# Designing a minibinder against a Thermoactinomyces DUF6884 protein

A lone histidine sits among the valine, isoleucine and leucine side chains of a largely helical site on a DUF6884 domain-containing protein from Thermoactinomyces. Charged residues surround this hydrophobic patch. All structures and binding changes here are computational predictions, not observations.

Target sequence: MKIAFVSCSKMKREIRCPACEMFTSALFRKAFSYCKDHYDQVYILSAHYGLLHEKQMIAPFDRAMRQLSASQRRDWAVRVHIQLLDQLRKQSIAWEEIELVAFYAGEDYRTFLIELFPETIPVVVPLAGLPIGKQLRFFKEQGY

Starting binder: MKPMSKKEIKKMKKELDELEELVVKFGEKIFEEDGSENSEEAYKLYKKLIREYQKLAKRLEKAEREQKKQ

In silico complex, binder last:
Amino acid sequence: MKIAFVSCSKMKREIRCPACEMFTSALFRKAFSYCKDHYDQVYILSAHYGLLHEKQMIAPFDRAMRQLSASQRRDWAVRVHIQLLDQLRKQSIAWEEIELVAFYAGEDYRTFLIELFPETIPVVVPLAGLPIGKQLRFFKEQGY
Amino acid sequence: MKPMSKKEIKKMKKELDELEELVVKFGEKIFEEDGSENSEEAYKLYKKLIREYQKLAKRLEKAEREQKKQ
Repeated sequence: MKIAFVSCSKMKREIRCPACEMFTSALFRKAFSYCKDHYDQVYILSAHYGLLHEKQMIAPFDRAMRQLSASQRRDWAVRVHIQLLDQLRKQSIAWEEIELVAFYAGEDYRTFLIELFPETIPVVVPLAGLPIGKQLRFFKEQGY
Repeated sequence: MKPMSKKEIKKMKKELDELEELVVKFGEKIFEEDGSENSEEAYKLYKKLIREYQKLAKRLEKAEREQKKQ
């Protein structure tokens, strides 16, 4: 089983809707669509909500990860990890079933979260170090 | 190593459930106390706690797999 994490965008709808429909930036839409096709599970990372399932109904919010201190990002990472534990437990998924985890999210989202995964699970950051324009080009070249 | 008995596996499952509850309760407390000066130390303790949880979960999975071969 392969799991992807996609960071949310600042651009949002103004009404309550499913998480996968809330974020309207081109980068988010391309990344989410790409991950839905290439991973077994996709979760959305939100500074406000933590870990979001794509169908989870949410209201719009204004919080961004860049506004959090290192201490707040650590606390946030713990929250996300607990939310993931709950998701895996609800689905009866053991850690041994996870072949890899991938982050389509900036350093502010992933730095402290990566440390909470078992060392036996490979962690990849496929677009690490790429500026936004090159990330968009990657997805466009893949047909997204 | 000898396979674990059904009684030993049942005890280990209970220990894992108890440890999971502790992980969740501690993590929730860390987030609720967001921005405290103890945040870095709490995070380190959380990492240590989840390592113990993950180690126990792996041992249980292995023991259950070996029991099915009896």

The 70-residue binder meets the site with two helices and their connecting loop. Every mutation is in the binder. Residues numbered above 70 belong to the target, as does Arg63.

## Step 1: glycine 35 to tyrosine, tyrosine 43 to valine, lysine 47 to tyrosine

In the loop, Gly35 hydrogen-bonds through its backbone to Asp75. On helix 2, Tyr43 lies against Arg74, Val78, Phe112 and Leu116, while Lys47 pairs with Glu115. This variant seems, by prediction, to bind far less strongly than the starting design. No reliable pose emerges. Losing a broad ring and a salt bridge together is a plausible cause.

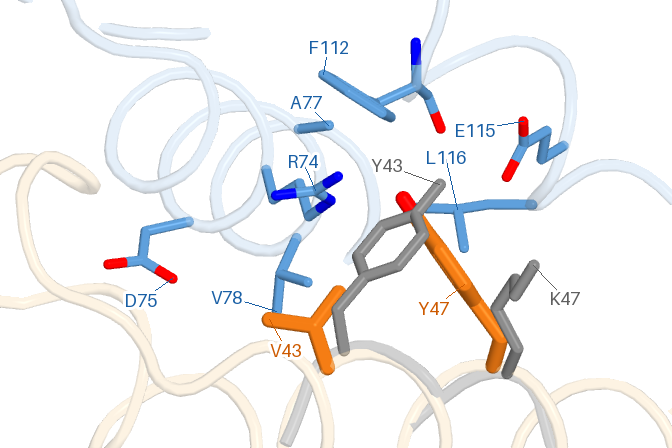
Valine 43 and tyrosine 47 overlaid on the earlier pose near Arg74, Val78 and Glu115, with old side chains gray, new ones orange and target residues blue. The close-ups each come from a single predicted structure, whose polar contacts are dashed; the text counts only contacts that most of the models share.

## Step 2: glycine 27 to tyrosine, tyrosine 46 to glutamate, lysine 58 to asparagine

Gly27, on helix 1, grazes Val78 and Ile82. Tyr46 covers both, plus Leu116, and hydrogen-bonds to His81. Lys58 brushes Glu96. The mutated binder is predicted to engage much less tightly. Its placement is uncertain, but a charge in the hydrophobic patch and bulk at position 27 could both hurt.

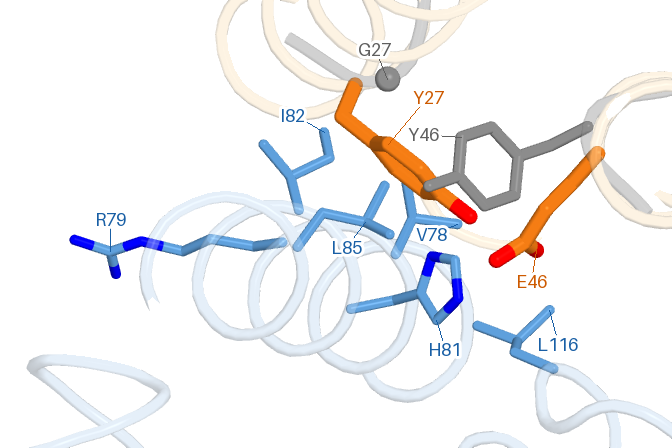
Glutamate 46 and tyrosine 27 overlaid on the earlier pose near Val78, His81 and Ile82.

## Step 3: glutamate 20 to asparagine, arginine 51 to aspartate, glutamine 54 to arginine

Glu20, on helix 1, pairs with Arg89. Arg51 and Gln54, on helix 2, hydrogen-bond to the target backbone from Glu115 to Phe117. Against the starting design, the computed result is equivalent. All these polar links disappear, though Arg54 still touches Pro118. They may be worth little because water competes for them.

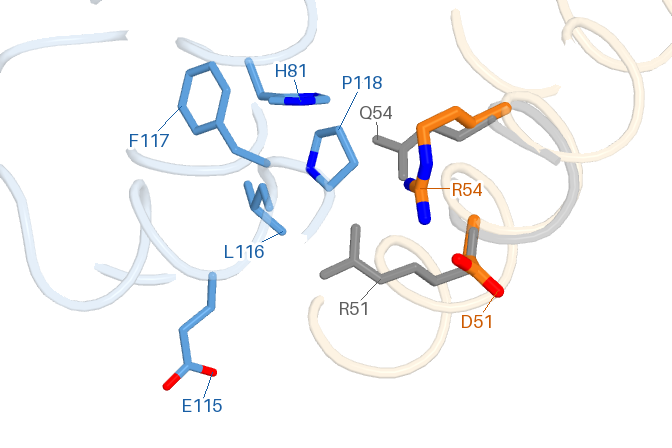
Arginine 54 and aspartate 51 beside Glu115, Leu116, Phe117 and Pro118.

## Step 4: glutamate 61 to tyrosine

Glu61, late in helix 2, rests against Glu96. Checked in silico, this looks like a large upgrade, and it becomes the best design so far. Tyr61 spreads across Ala94, Glu96 and Glu97. This single mutation earns the credit, probably by removing a negative charge beside two target glutamates and covering more surface.

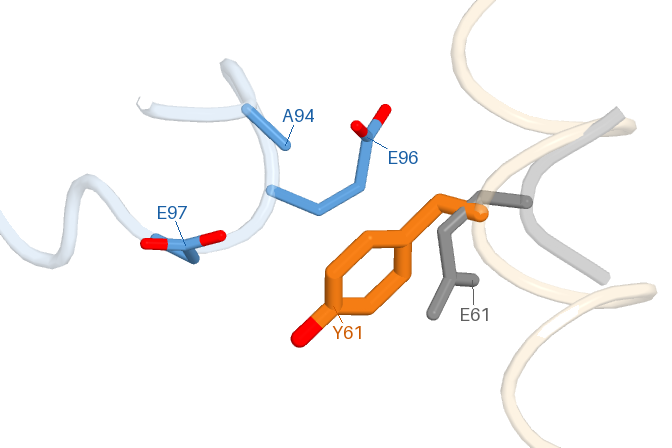
Tyrosine 61 against Ala94, Glu96 and Glu97.

## Step 5: glycine 27 to leucine, isoleucine 30 to glutamine, aspartate 34 to tyrosine, isoleucine 50 to histidine

Gly27 lies near Ile82, and Ile30 touches Asp75. Asp34 pairs with Arg63 but sits close to Asp75, while Ile50 contacts His81 and Leu116. The predicted effect is strongly negative, so the variant is dropped. Leu27 reaches Ile82 and Tyr34 gains Trp76 and Arg79, but Gln30 loses contact, His50 leaves Leu116, and Val24 leaves Ile82. The new contacts apparently cannot make up for disturbed hydrophobic packing.

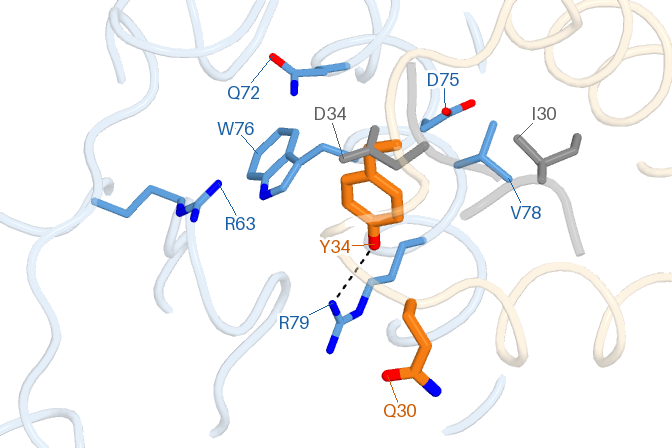
Tyrosine 34 and glutamine 30 near Arg63, Asp75, Trp76 and Arg79.

## Step 6: glutamate 33 to alanine, tyrosine 43 to leucine, isoleucine 50 to valine

Glu33 only skims Asp75, whereas Tyr43 and Ile50 both press on Leu116. Under this variant, the modelled interaction is heavily disfavoured. The binder shifts, Leu43 loses Val78 and Phe112, and Val50 keeps only His81. The smaller side chains probably underfill the patch.

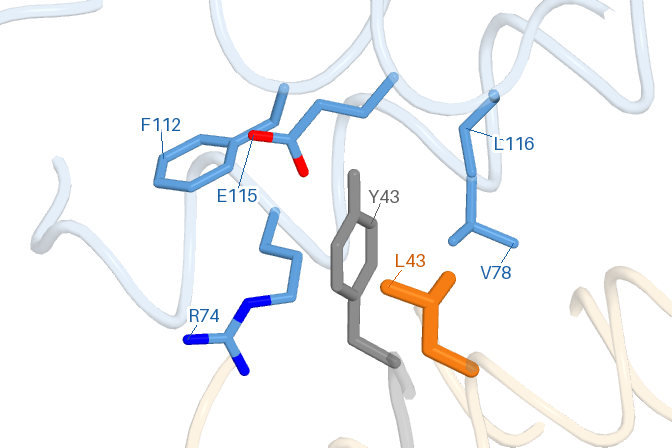
Leucine 43 near Arg74, Val78, Phe112 and Leu116.

## Step 7: glutamate 33 to aspartate

Glu33 sits at the end of helix 1, just within reach of Asp75. Predicted binding seems about as strong as in the best design so far, which stays unchanged. The shorter Asp33 has no lasting target contact, suggesting that the original touch matters little.

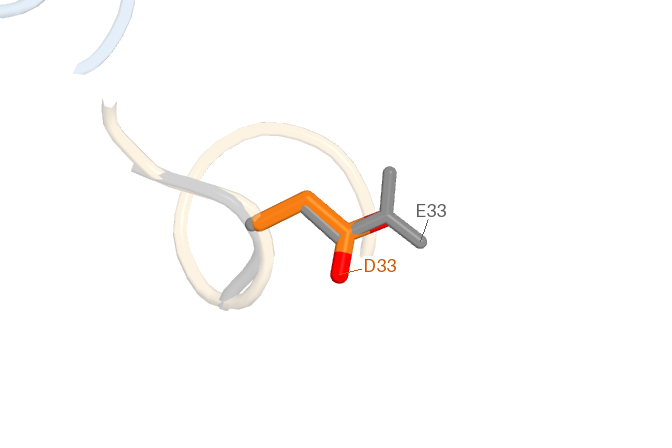
Aspartate 33, with no target residue close enough to draw.

## Step 8: phenylalanine 31 to glutamine, aspartate 34 to serine, glutamine 54 to glutamate

Phe31 leans on Arg79, Asp34 lies between Arg63 and Asp75, and Gln54 bonds to the Leu116 backbone. This binder is expected to engage about as tightly as the best design so far and is not kept. Gln31 and Ser34 both hydrogen-bond to Asp75, while the Arg63 salt bridge and Leu116 bond vanish. Gains and losses may cancel.

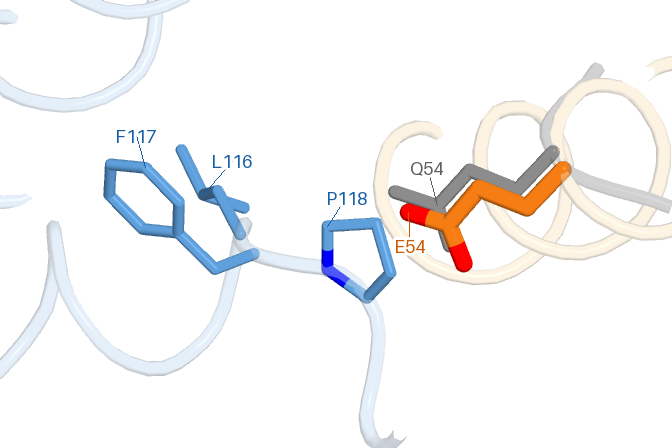
Glutamate 54 near Leu116, Phe117 and Pro118.

## Step 9: glutamate 20 to tyrosine, glutamate 33 to aspartate, glutamine 54 to leucine

Glu20 pairs with Arg89, Glu33 grazes Asp75, and Gln54 meets Leu116 and Pro118. The computed comparison comes out level, so nothing carries forward. Tyr20 lies on Arg89 and bonds to Asp86, and Leu54 reaches Trp95. Lost packing by Val24 and Ile50 may offset these additions.

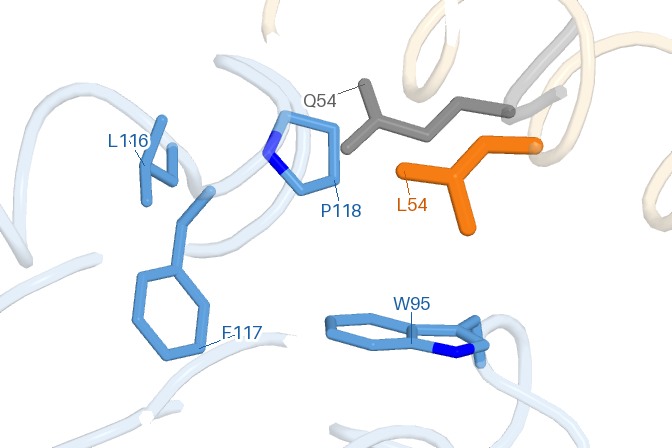
Leucine 54 near Trp95, Leu116 and Pro118.

## Step 10: glycine 27 to tryptophan, glutamate 40 to aspartate, tyrosine 43 to phenylalanine, tyrosine 46 to lysine

Gly27, Tyr43 and Tyr46 surround Val78, and Glu40 rests on Arg74. In silico, this looks like a major downgrade. The complex has no dependable pose. As in step 2, position 27 grows and position 46 gains a charge, so those are likelier culprits than the conservative Phe43.

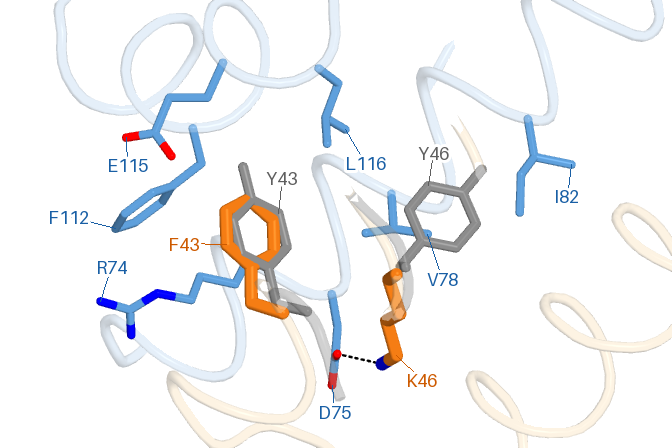
Phenylalanine 43 and lysine 46 near Val78, Ile82, Phe112 and Leu116.

## Step 11: glutamate 20 to arginine, glutamate 28 to phenylalanine, serine 39 to asparagine, glutamate 40 to aspartate

Glu20 pairs with Arg89, and Glu28 brushes Ile82. Starting helix 2, Ser39 bonds to Ser71 and Asp75, and Glu40 touches Arg74. The predicted effect is negative. Asp40 gains a salt bridge to Arg74, but Asn39 loses Ser71, and Arg20 puts a positive charge beside Arg89. That repulsion likely contributes.

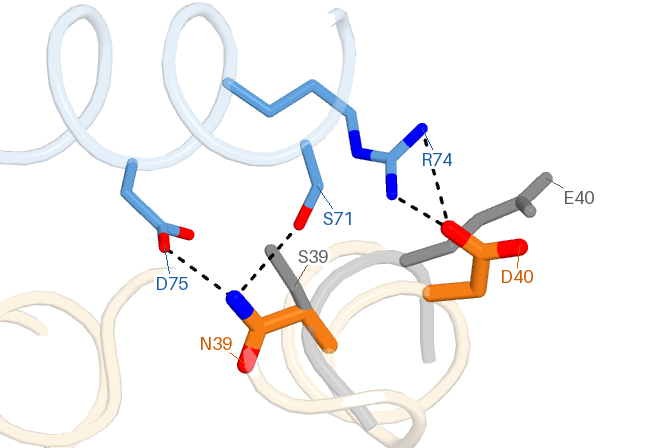
Asparagine 39 and aspartate 40 near Ser71, Arg74 and Asp75.

## Step 12: serine 39 to alanine, tyrosine 43 to methionine, lysine 47 to tyrosine, tyrosine 53 to phenylalanine

Along helix 2, Ser39 holds Ser71 and Asp75, Tyr43 spans Arg74 to Leu116, Lys47 pairs with Glu115, and Tyr53 touches Leu85. Under these mutations, the modelled interaction is strongly disfavoured. The binder cannot be placed with confidence. As in step 1, the ring at 43 and the charge at 47 go together, so their costs cannot be separated.

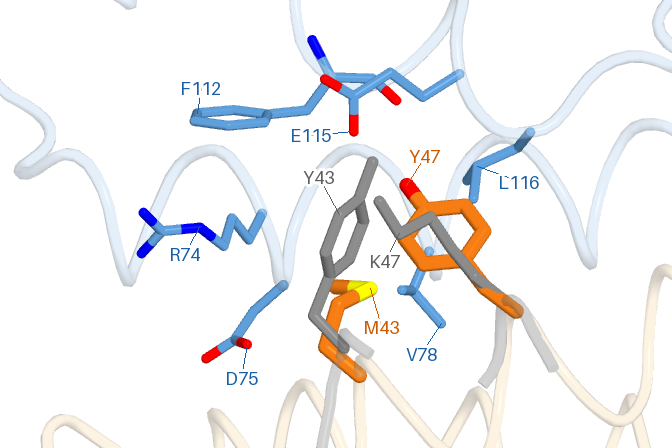
Methionine 43 and tyrosine 47 overlaid on the earlier pose near Val78, Phe112 and Glu115.

## Step 13: glutamate 20 to tyrosine, tyrosine 43 to phenylalanine, lysine 58 to alanine

Glu20 pairs with Arg89, the Tyr43 hydroxyl bonds to Glu115 and the Phe112 backbone, and Lys58 touches Glu96. This variant is predicted to bind more strongly and becomes the best design so far. Tyr20 covers Leu85 and Arg89, while Ala58 withdraws from Glu96. Phe43 keeps all the old packing and also lies against Glu115, suggesting that the ring matters more than the hydroxyl. No single mutation can claim the gain.

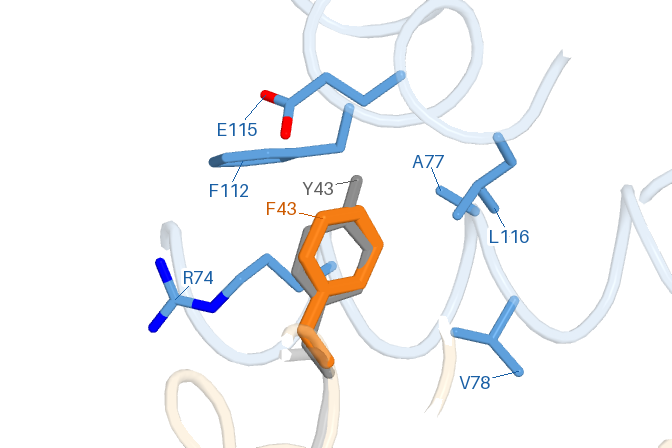
Phenylalanine 43 against Arg74, Val78, Phe112, Glu115 and Leu116.

## Step 14: tyrosine 20 to leucine, glutamate 28 to arginine, arginine 51 to lysine

Tyr20 covers Leu85 and Arg89, Glu28 skims Ile82, and Arg51 bonds to the backbone of Glu115 and Phe117. The mutated binder is expected to engage less tightly. Leu20 keeps the same partners, but Lys51 makes no stable contact and Ile50 leaves Leu116. Step 3 tolerates similar losses, so the contacts do not fully explain this.

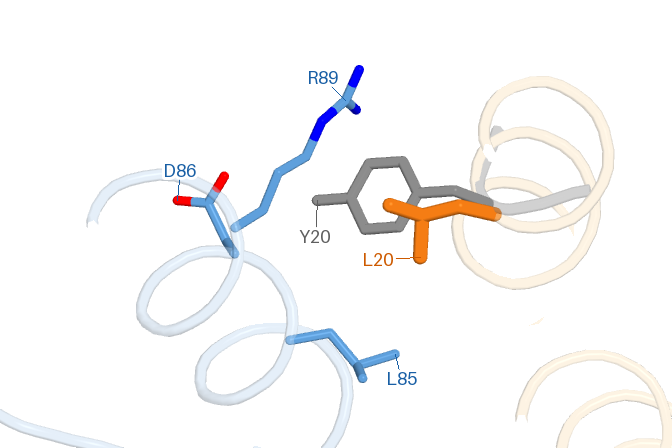
Leucine 20 near Leu85, Asp86 and Arg89.

## Step 15: serine 36 to histidine, glutamate 40 to asparagine, arginine 51 to methionine, alanine 58 to arginine

Ser36 grazes Ser71 and Asp75, Glu40 touches Arg74, Arg51 holds the target backbone, and Ala58 sits near Glu96. The computed result is worse than the best design so far. Arg58 gains a salt bridge to Glu96, but Met51 loses contact and Tyr61 leaves Glu97. Those losses, or the missing negative charge beside Arg74, may outweigh the new pair.

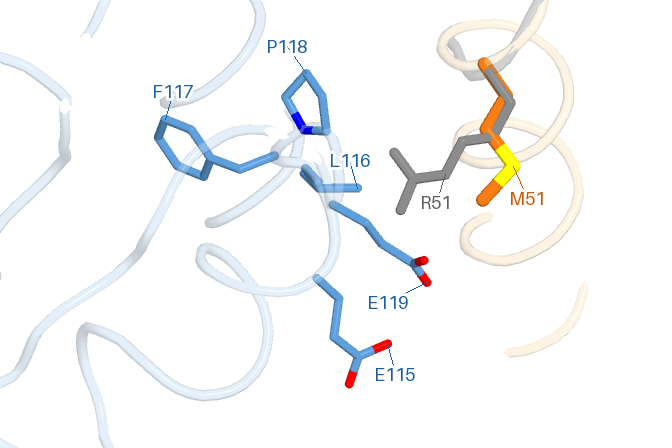
Methionine 51 near Glu115, Leu116 and Phe117.

## Step 16: tyrosine 20 to lysine, glutamate 28 to asparagine, phenylalanine 43 to methionine, tyrosine 46 to leucine

Tyr20 lies on Leu85 and Arg89, Glu28 borders Ile82, and Phe43 and Tyr46 share Val78 and Leu116. In silico, this looks like a severe downgrade. The binder moves: Lys20 leaves Arg89, Met43 and Leu46 both lose Leu116, and Leu46 loses His81. Hydrophobicity alone seems unable to replace the two rings.

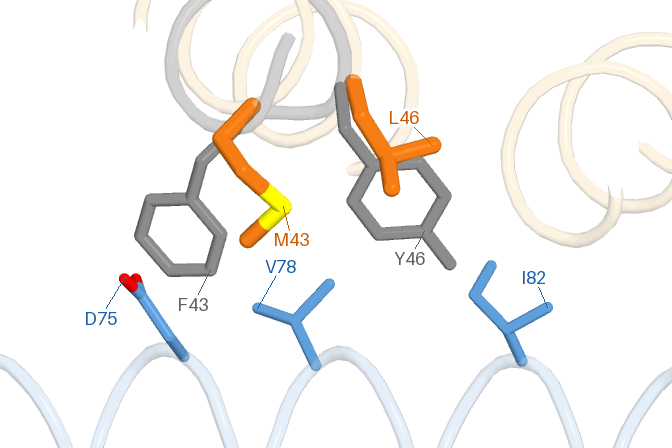
Methionine 43 and leucine 46 near Asp75, Val78 and Ile82, with the old binder overlaid on the new pose.

## Step 17: phenylalanine 31 to valine, leucine 45 to alanine, glutamine 54 to glutamate, alanine 57 to arginine

Phe31 touches Asp75 and Arg79, and Leu45 has no regular target contact. Gln54 meets Leu116 and Pro118, and Ala57 brushes Glu96. The predicted effect is positive, and all four mutations are kept. Val31 reaches Val78, Arg57 lies on Trp95 and pairs with Glu96, and Tyr61 gains a hydrogen bond to Glu97. Arg57 suits this aromatic, acidic corner and may drive the gain, though it is never tested alone.

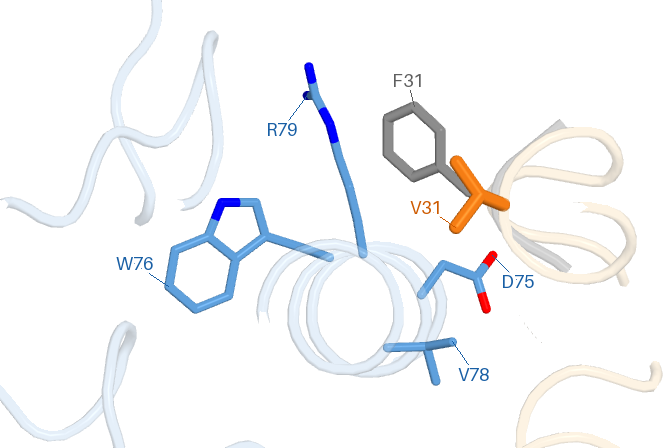
Valine 31 near Asp75, Val78 and Arg79.

## What this target wants

The best design overall combines steps 4, 13 and 17. It has a confidently modelled interface and is predicted to bind far better than the start.

Final binder: MKPMSKKEIKKMKKELDELYELVVKFGEKIVEEDGSENSEEAFKAYKKLIREYEKLRARLYKAEREQKKQ

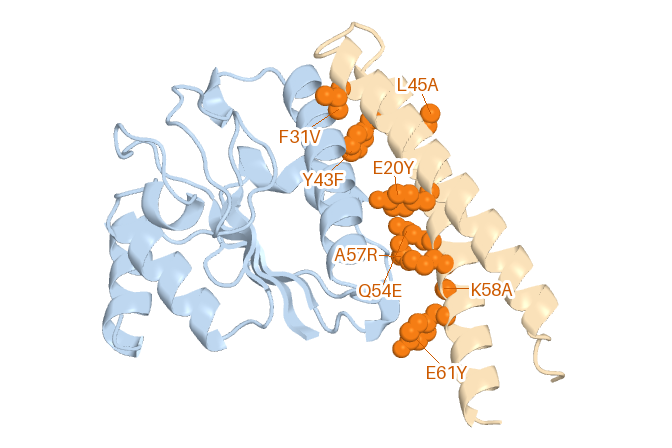
The final complex, with the target pale blue, the binder pale orange and changed side chains as orange spheres.

The predictions favour aromatic rings at binder positions 43 and 46, with Ile50 alongside, covering the target's Val78, His81 and Leu116. Around them, they favour keeping a tiny residue at 27, Ser39 by Ser71, Glu40 by Arg74 and Lys47 by Glu115. This evidence all comes from combined mutations.

The clearest predicted gain is tyrosine at 61, beside Glu96 and Glu97. Arginine at 57 and tyrosine at 20 also appear in improved designs, while positions 33 and 54 look tolerant.

The predictions argue against non-aromatic residues at 43 or 46, bulk at 27, and a positive charge at 20 facing Arg89. New hydrogen bonds or salt bridges at the rim do not rescue variants that disturb the central packing.